Target, a NUDIX domain-containing protein from an Acholeplasmataceae bacterium: MRKLSEIIVEDGIKNKHSYNWVRKASRGIILKDNKVLMIYSHAFNDYTFPGGGVKREESYQRALYRELSEEVGARGIKIVKAFGQTLELRKSFHHVGEQYRQISKYFICCVAAFGQQNLEQREKWHGAEPVWIEPAKALAHNEMVKQDDMHQRRGAKTTIIRENIVLRHLIKEGIK

Starting nanobody (VHH), numbered sequentially along the chain rather than by an antibody scheme: EVQLVESGGGLVQAGGSLRLSCVASGITISDDLMAWYRQPPGNERDWVATILDDVTSYADSVKGRFTVSRDNAKNTLYLQMNSLEPEDTATYYCWDADNKIWGQGTLVTVSS

Co-folded model of the target and the binder:
Amino acid sequence: MRKLSEIIVEDGIKNKHSYNWVRKASRGIILKDNKVLMIYSHAFNDYTFPGGGVKREESYQRALYRELSEEVGARGIKIVKAFGQTLELRKSFHHVGEQYRQISKYFICCVAAFGQQNLEQREKWHGAEPVWIEPAKALAHNEMVKQDDMHQRRGAKTTIIRENIVLRHLIKEGIK
Amino acid sequence: EVQLVESGGGLVQAGGSLRLSCVASGITISDDLMAWYRQPPGNERDWVATILDDVTSYADSVKGRFTVSRDNAKNTLYLQMNSLEPEDTATYYCWDADNKIWGQGTLVTVSS
Repeated sequence: MRKLSEIIVEDGIKNKHSYNWVRKASRGIILKDNKVLMIYSHAFNDYTFPGGGVKREESYQRALYRELSEEVGARGIKIVKAFGQTLELRKSFHHVGEQYRQISKYFICCVAAFGQQNLEQREKWHGAEPVWIEPAKALAHNEMVKQDDMHQRRGAKTTIIRENIVLRHLIKEGIK
Repeated sequence: EVQLVESGGGLVQAGGSLRLSCVASGITISDDLMAWYRQPPGNERDWVATILDDVTSYADSVKGRFTVSRDNAKNTLYLQMNSLEPEDTATYYCWDADNKIWGQGTLVTVSS
């Protein structure tokens, strides 16, 4: 799977060549009418691609099906193709002094249906809302949030940087 | 001094056209991610259009009527607005993501 950028290194990491563990994530790119399905975070005021961490002994594909079903209620999910991957080196929030590599793999998906409650608020319990949005609008918005210290994600500014890299690729490559 | 200055706004009747300019000074905009936003009276600022390198993107409400372009020799971003509607009435802002600056805005009023 192609790399979408050089490794994204969190500010303040001194040793860029070591890490204590690897976190794997799987994320979906779902397109409709020049819009992409993203998760708006009310807590962080940003847009991220739906998906999440790959569990122990779980494939990237199984994690993707599970996360899309949970976050956006997707049913009949078909992976059309691999889009690309990002690599991050991040500080551990829970184990001070430790750092980990995050591998995030992005897949273009088709979804046959969304459950009735998917578009109606299942994600409100987590301050997260599925939203169809133009990729360029999401990118412009996320770039503003990246500049705003009051709304930044705890523990890792690299999340917005990563999502913006993917959005820039979608826009430049004309993926619809 | 670094700034973006919008101009070209004004009063126009529905169906008319305007061309907005955003002139940059103190910075070069040639490869920047730039956008137009608008703020209707009493409402929040809304995304209108984005240019990233030579790729342009538009909000659904303006697609086919508005065109964003960039003239690197003049260090200027443009918004050509055609077939204007009363709902296009707003203050229009230019924004440069890479240099993290907004213009001060130019008012467009579209009358029936």

The site on the target is mostly helical, comprising A136, K137, L139, A140, H141, E143, M144, R168, I171 and K172, with K35 on a strand and N34, E134 and Q147 in loops. All structures and binding outcomes here are computed predictions, not measurements.

In the starting design, the binder's CDR2 lies along one side of the site. Its L52 rests against target R168, I171 and K172, its V55 meets I171, its T50 meets A136, and its D53 forms a salt bridge with K172. Binder L33 in CDR1 covers target L139. From CDR3, W95 lies over target A140, E143 and M144, while A97 and K100 engage Q147, the former through a backbone hydrogen bond.

The framework also takes part. Binder Y37 and W102 contact target M144, W47 spans target E134, A136 and K137, and D60 pairs with target K35 while sitting near the like-charged E134. Each variant is built on and compared with the best design so far, called the incumbent, and all swaps are in the binder.

S57I is predicted to be strongly deleterious. The original CDR2 serine only grazes target A136, and with isoleucine the model finds no dependable placement for the binder. A branched hydrocarbon might seem a good partner for alanine, but there may be too little room for it, or the serine may matter to the local backbone.

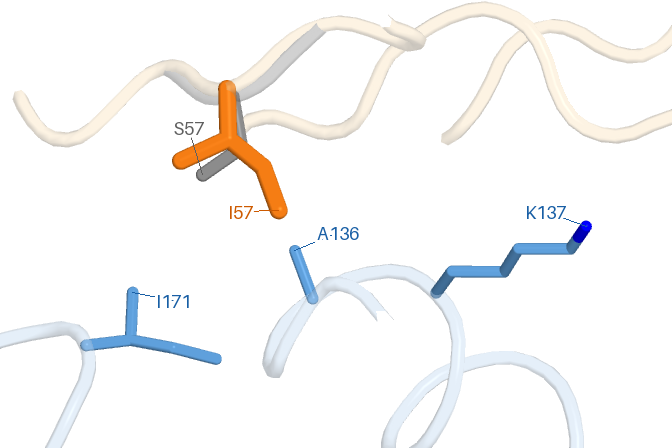
S57I, laid onto the earlier design's pose, near target A136, K137 and I171, with the old side chain gray, the new one orange and target residues blue. These views use one predicted model apiece and draw its polar contacts as dashes; the description keeps to bonds found in a majority of the models.

S57V also has a large deleterious effect in the prediction. The light touch on target A136 again gives way to an uncertain binding mode. Valine is smaller than isoleucine, so trimming a carbon is no remedy. Both add bulk near the backbone and remove a hydroxyl, and either change could be responsible.

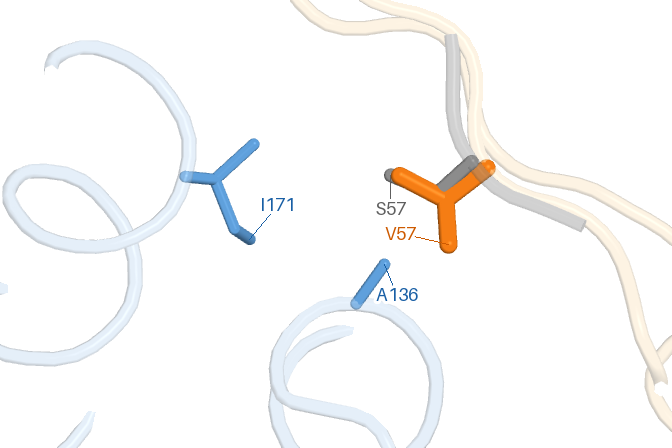
S57V beside target A136 and I171.

For L52Q, the predicted outcome is strongly deleterious. Leucine sits among target R168, I171 and K172, whereas the glutamine variant cannot be docked reliably. Arginine and lysine have long hydrocarbon stems beneath their charges, and together with isoleucine these probably make a greasy surface that suits leucine better than an amide.

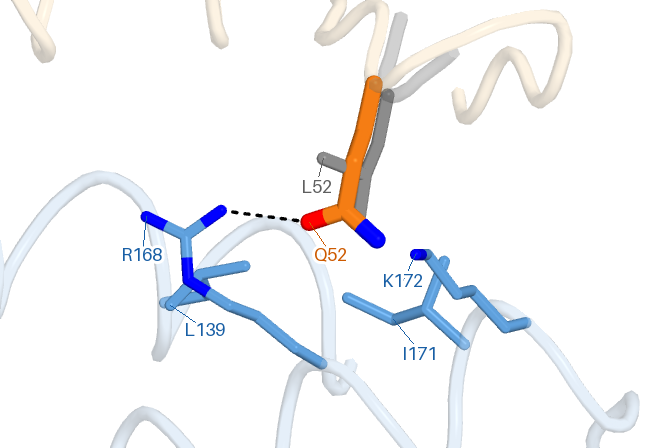
L52Q among target L139, R168, I171 and K172.

A59R is predicted to be deleterious. The CDR2 alanine brushes target E134, but arginine does not pair with that acid and instead ends up near the positive target K137. Binder D46 gains a salt bridge to K137, yet the design still falls behind, plausibly because of the repulsion. The starting design remains the incumbent.

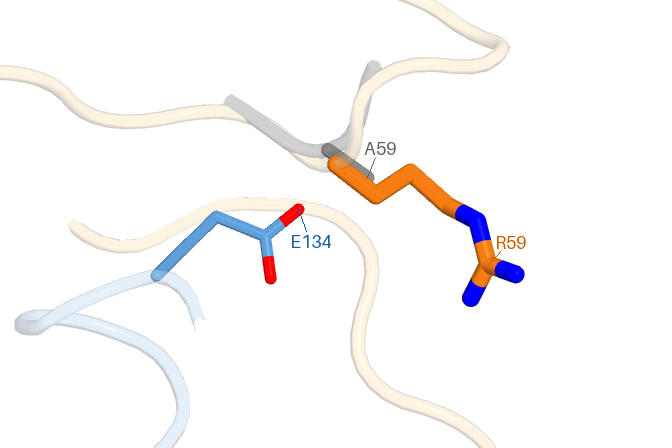
A59R next to target E134.

D53E+V55I is predicted to be beneficial and becomes the incumbent. Glutamate keeps the salt bridge that aspartate makes with target K172, and isoleucine extends valine's contact with target I171 to include K172. Each swap adds one carbon while preserving its chemistry, which may give a closer fit around the lysine. Their separate contributions are unknown.

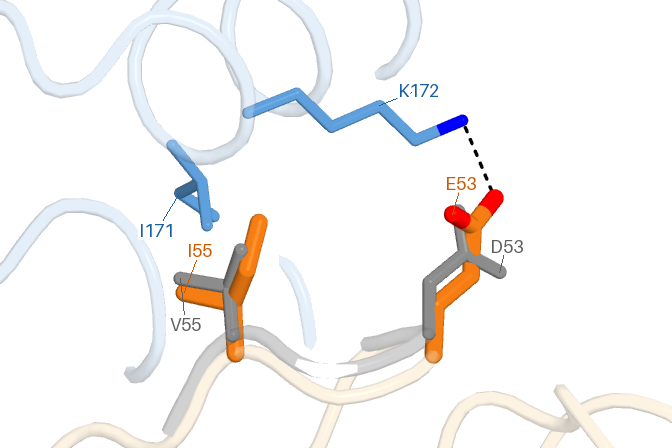
D53E+V55I facing target I171 and K172.

With I55A+W95L, the prediction is strongly deleterious. In the incumbent, I55 covers target I171 and K172, and W95 covers target A140, E143 and M144. Shrinking both leaves no trustworthy model of the complex. Lost nonpolar surface on two sides of the site is a likely cause, though neither swap can be blamed individually.

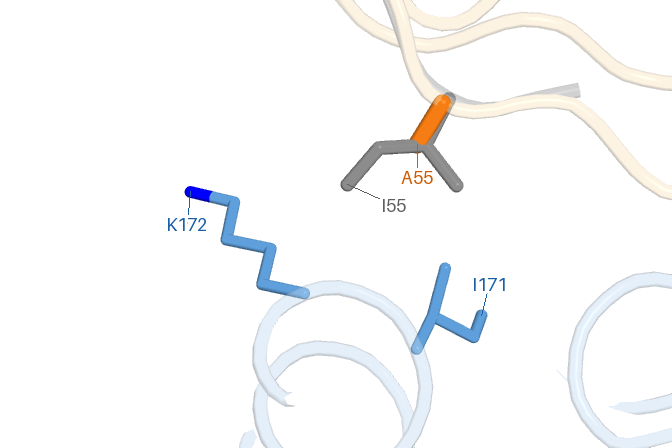
The I55A swap, laid onto the earlier design's pose, by target I171 and K172.

T50S is predicted to be deleterious. Threonine sits firmly against target A136, while serine makes only glancing contact with A136 and A140. The hydroxyl survives the swap, so the missing methyl group is the probable cost. Against a side chain as short as alanine, the binder has to supply much of the filling.

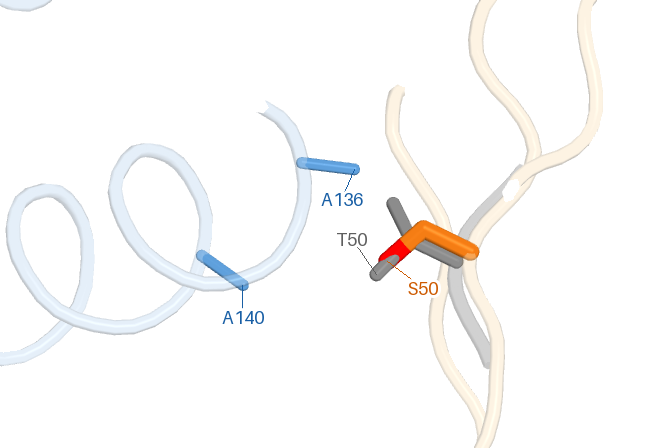
T50S near target A136 and A140.

M34N comes out as beneficial in the prediction and is carried forward. Neither methionine nor asparagine at this CDR1 position holds a consistent contact with the target. The gains appear elsewhere: binder D32 forms a salt bridge with target R168, and binder L52 now reaches target L139. The swap seems to act indirectly, perhaps by changing how CDR1 and the neighbouring CDR2 settle.

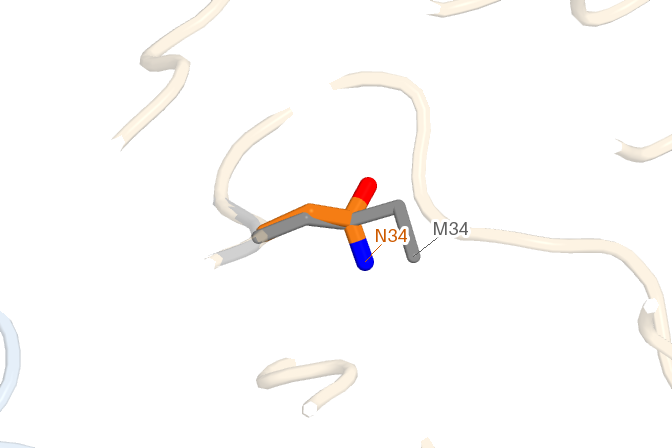
M34N in the binder, with no target residue close enough to be drawn.

L52T is predicted to be severely deleterious. Leucine now nestles among target L139, R168, I171 and K172, and threonine leaves the binder without a well-defined position. Shorter and partly polar, it presumably cannot fill the same space. As with glutamine, the result suggests a need for leucine's nonpolar shape.

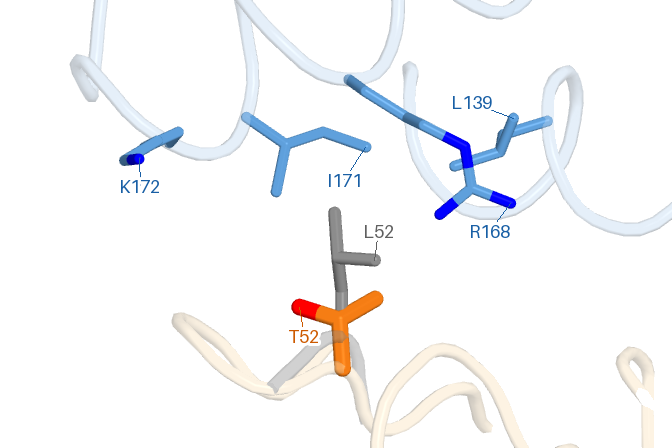
L52T with target L139, R168, I171 and K172.

A large deleterious effect is predicted for Y58R. The CDR2 tyrosine only skims target E134, and arginine makes no lasting contact at all, so no salt bridge forms with that acid. So small a change in contacts does not explain the size of the loss.

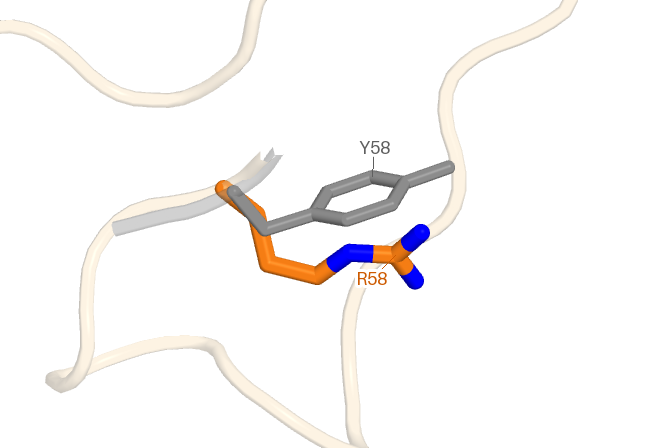
Y58R in the binder, with no target residue near enough to show.

N34M+I55V is predicted to be deleterious. These swaps restore two starting residues, leaving only E53 changed. Binder position 34 stays clear of the target, and valine keeps target I171 but loses K172. The bridge from binder D32 to target R168 and the contact of binder L52 with target L139 both disappear. That fits an indirect role for the asparagine, although the penalty cannot be divided between the swaps. The incumbent keeps N34 and I55.

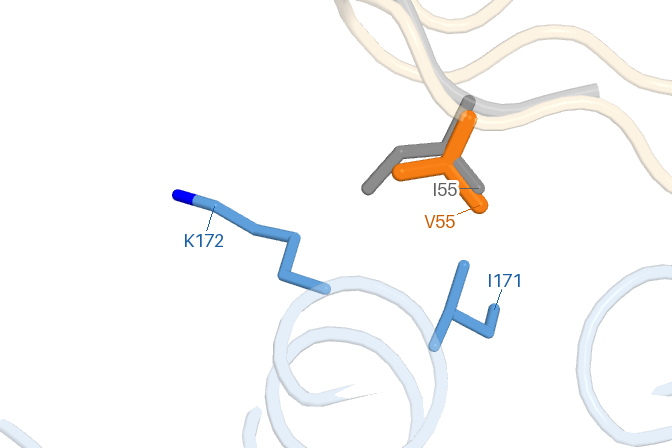
The I55V swap beside target I171 and K172.

L52I, too, is strongly deleterious by prediction. Where leucine meets target L139, R168, I171 and K172, isoleucine retains only I171. Binder L33 also shifts, trading a contact with target E143 for one with A140. Since the two residues are isomers, being hydrophobic is evidently not enough. Leucine branches one carbon farther from the backbone, which probably lets its tip fit this recess.

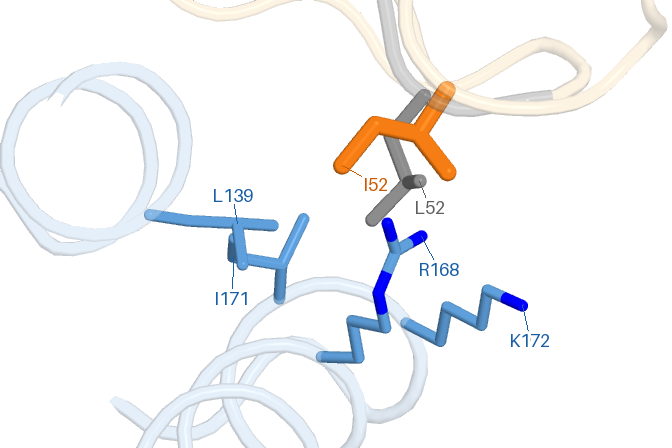
L52I among target L139, R168, I171 and K172.

The prediction for D32E+S57R is strongly deleterious. The binder adopts a different pose, in which position 32 gives up its salt bridge with target R168 and merely brushes target H94 and R154. R57 leaves the neighbourhood of target A136, hydrogen bonds to the backbone of target H42 and A43, and lies against target M150. These new contacts belong to another binding mode and do not make up for the old one. The earlier swaps at position 57 cast suspicion on the arginine, but this pair does not isolate it.

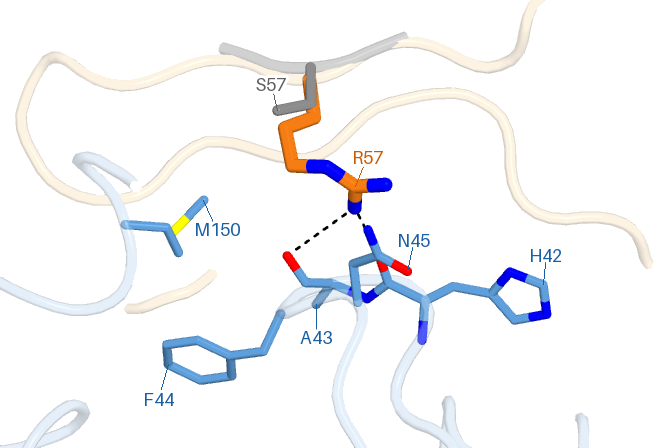
The S57R swap near target H42, A43, F44, N45 and M150, with the old binder laid onto the new pose.

L33H is predicted to be strongly deleterious. The CDR1 leucine lies against target L139 and E143, and with histidine no credible docking emerges. Although histidine could in principle hydrogen bond to glutamate, its flat, polar ring is probably a poor substitute for leucine against L139.

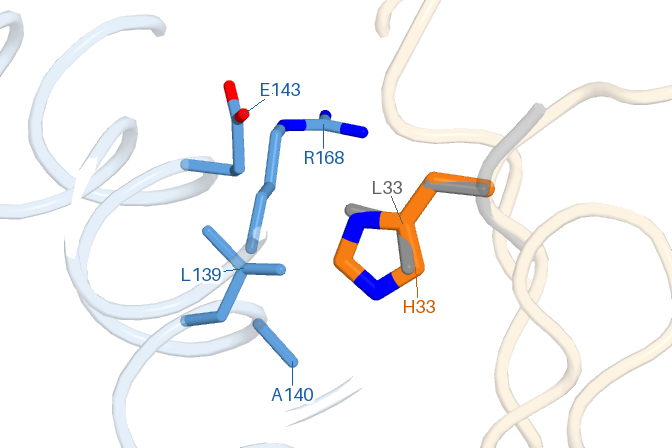
L33H near target L139, A140, E143 and R168.

T56P is predicted to be beneficial, giving a new incumbent. Neither residue at this CDR2 position keeps contact with the target, and adjacent binder I55 even loses target I171 while retaining K172. The contacts therefore do not account for the gain. Proline restricts the backbone and may favor a loop shape suited to binding, but that is conjecture.

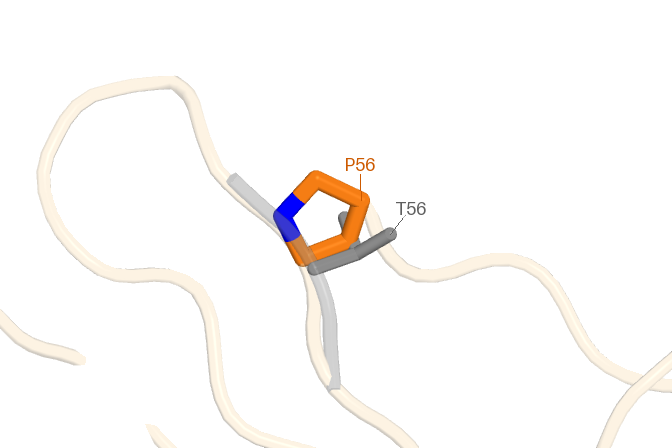
T56P in the binder, with no target residue within drawing range.

D32E+I55T is predicted to be neutral, so the incumbent stays. Glutamate preserves aspartate's salt bridge with target R168, while threonine touches target I171 in place of isoleucine's contact with K172. Both positions appear to have some latitude, unless opposing effects cancel. The tolerance of E32 here also points toward S57R as the cause of the earlier change in pose.

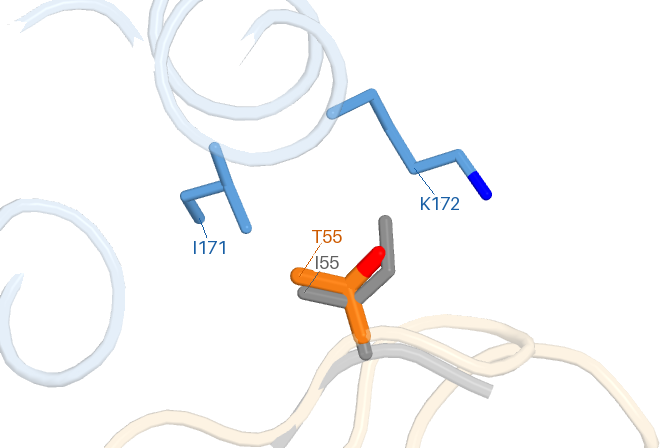
The I55T swap by target I171 and K172.

S57Y carries a large deleterious effect in the prediction. Tyrosine turns serine's faint contacts with target A136 and I171 into solid ones, and binder T50 gains a hydrogen bond to the backbone of A136. However, binder L52 loses target R168 and K172, and binder L33 moves from target E143 to A140. The ring seems to gain its own contacts by displacing more valuable ones. Tyrosine retains a hydroxyl, so excess bulk is the simplest explanation covering every swap at this position.

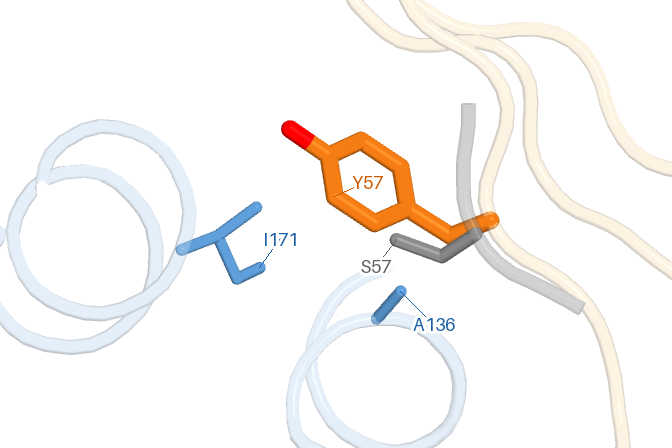
S57Y against target A136 and I171.

The best design overall carries M34N+D53E+V55I+T56P: EVQLVESGGGLVQAGGSLRLSCVASGITISDDLNAWYRQPPGNERDWVATILEDIPSYADSVKGRFTVSRDNAKNTLYLQMNSLEPEDTATYYCWDADNKIWGQGTLVTVSS

Its interface is modelled with confidence, and it is predicted to be a large improvement on the starting design.

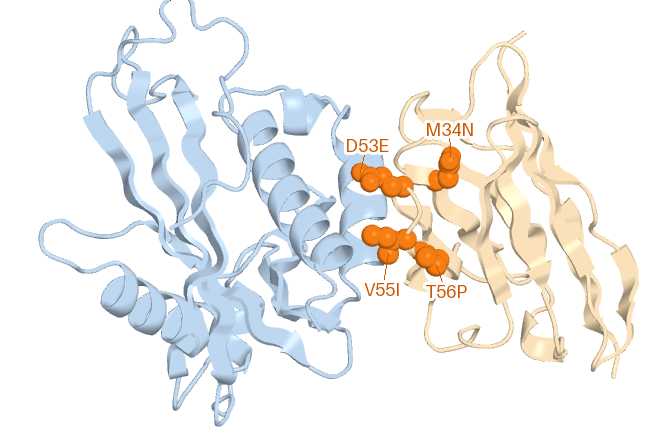
The whole final complex, with the target pale blue, the binder pale orange and side chains that differ from the start shown as orange spheres.

For this target, the predictions favor closely fitted nonpolar side chains bordered by acids. Binder position 52 prefers leucine against target L139, R168, I171 and K172, and even its isomer fares poorly. Binder L33 suits target L139 and E143, and T50 suits target A136. Acids at binder positions 32 and 53 pair with target R168 and K172, with either aspartate or glutamate able to form each bridge. Position 55 carries isoleucine in the best design, with threonine tolerated alongside E32. Binder N34 and P56 are favored despite lying off the interface.

Binder Y37, W95 and W102 cover target M144, W47 covers target E134, A136 and K137, and K100 meets target Q147. None of these was varied alone, so the case for keeping them rests mainly on their modelled contacts. The predictions argue against enlarging binder S57, placing arginine at 58 or 59, putting polar residues at 33 or 52, removing the methyl at 50, and shrinking 55 and 95 together.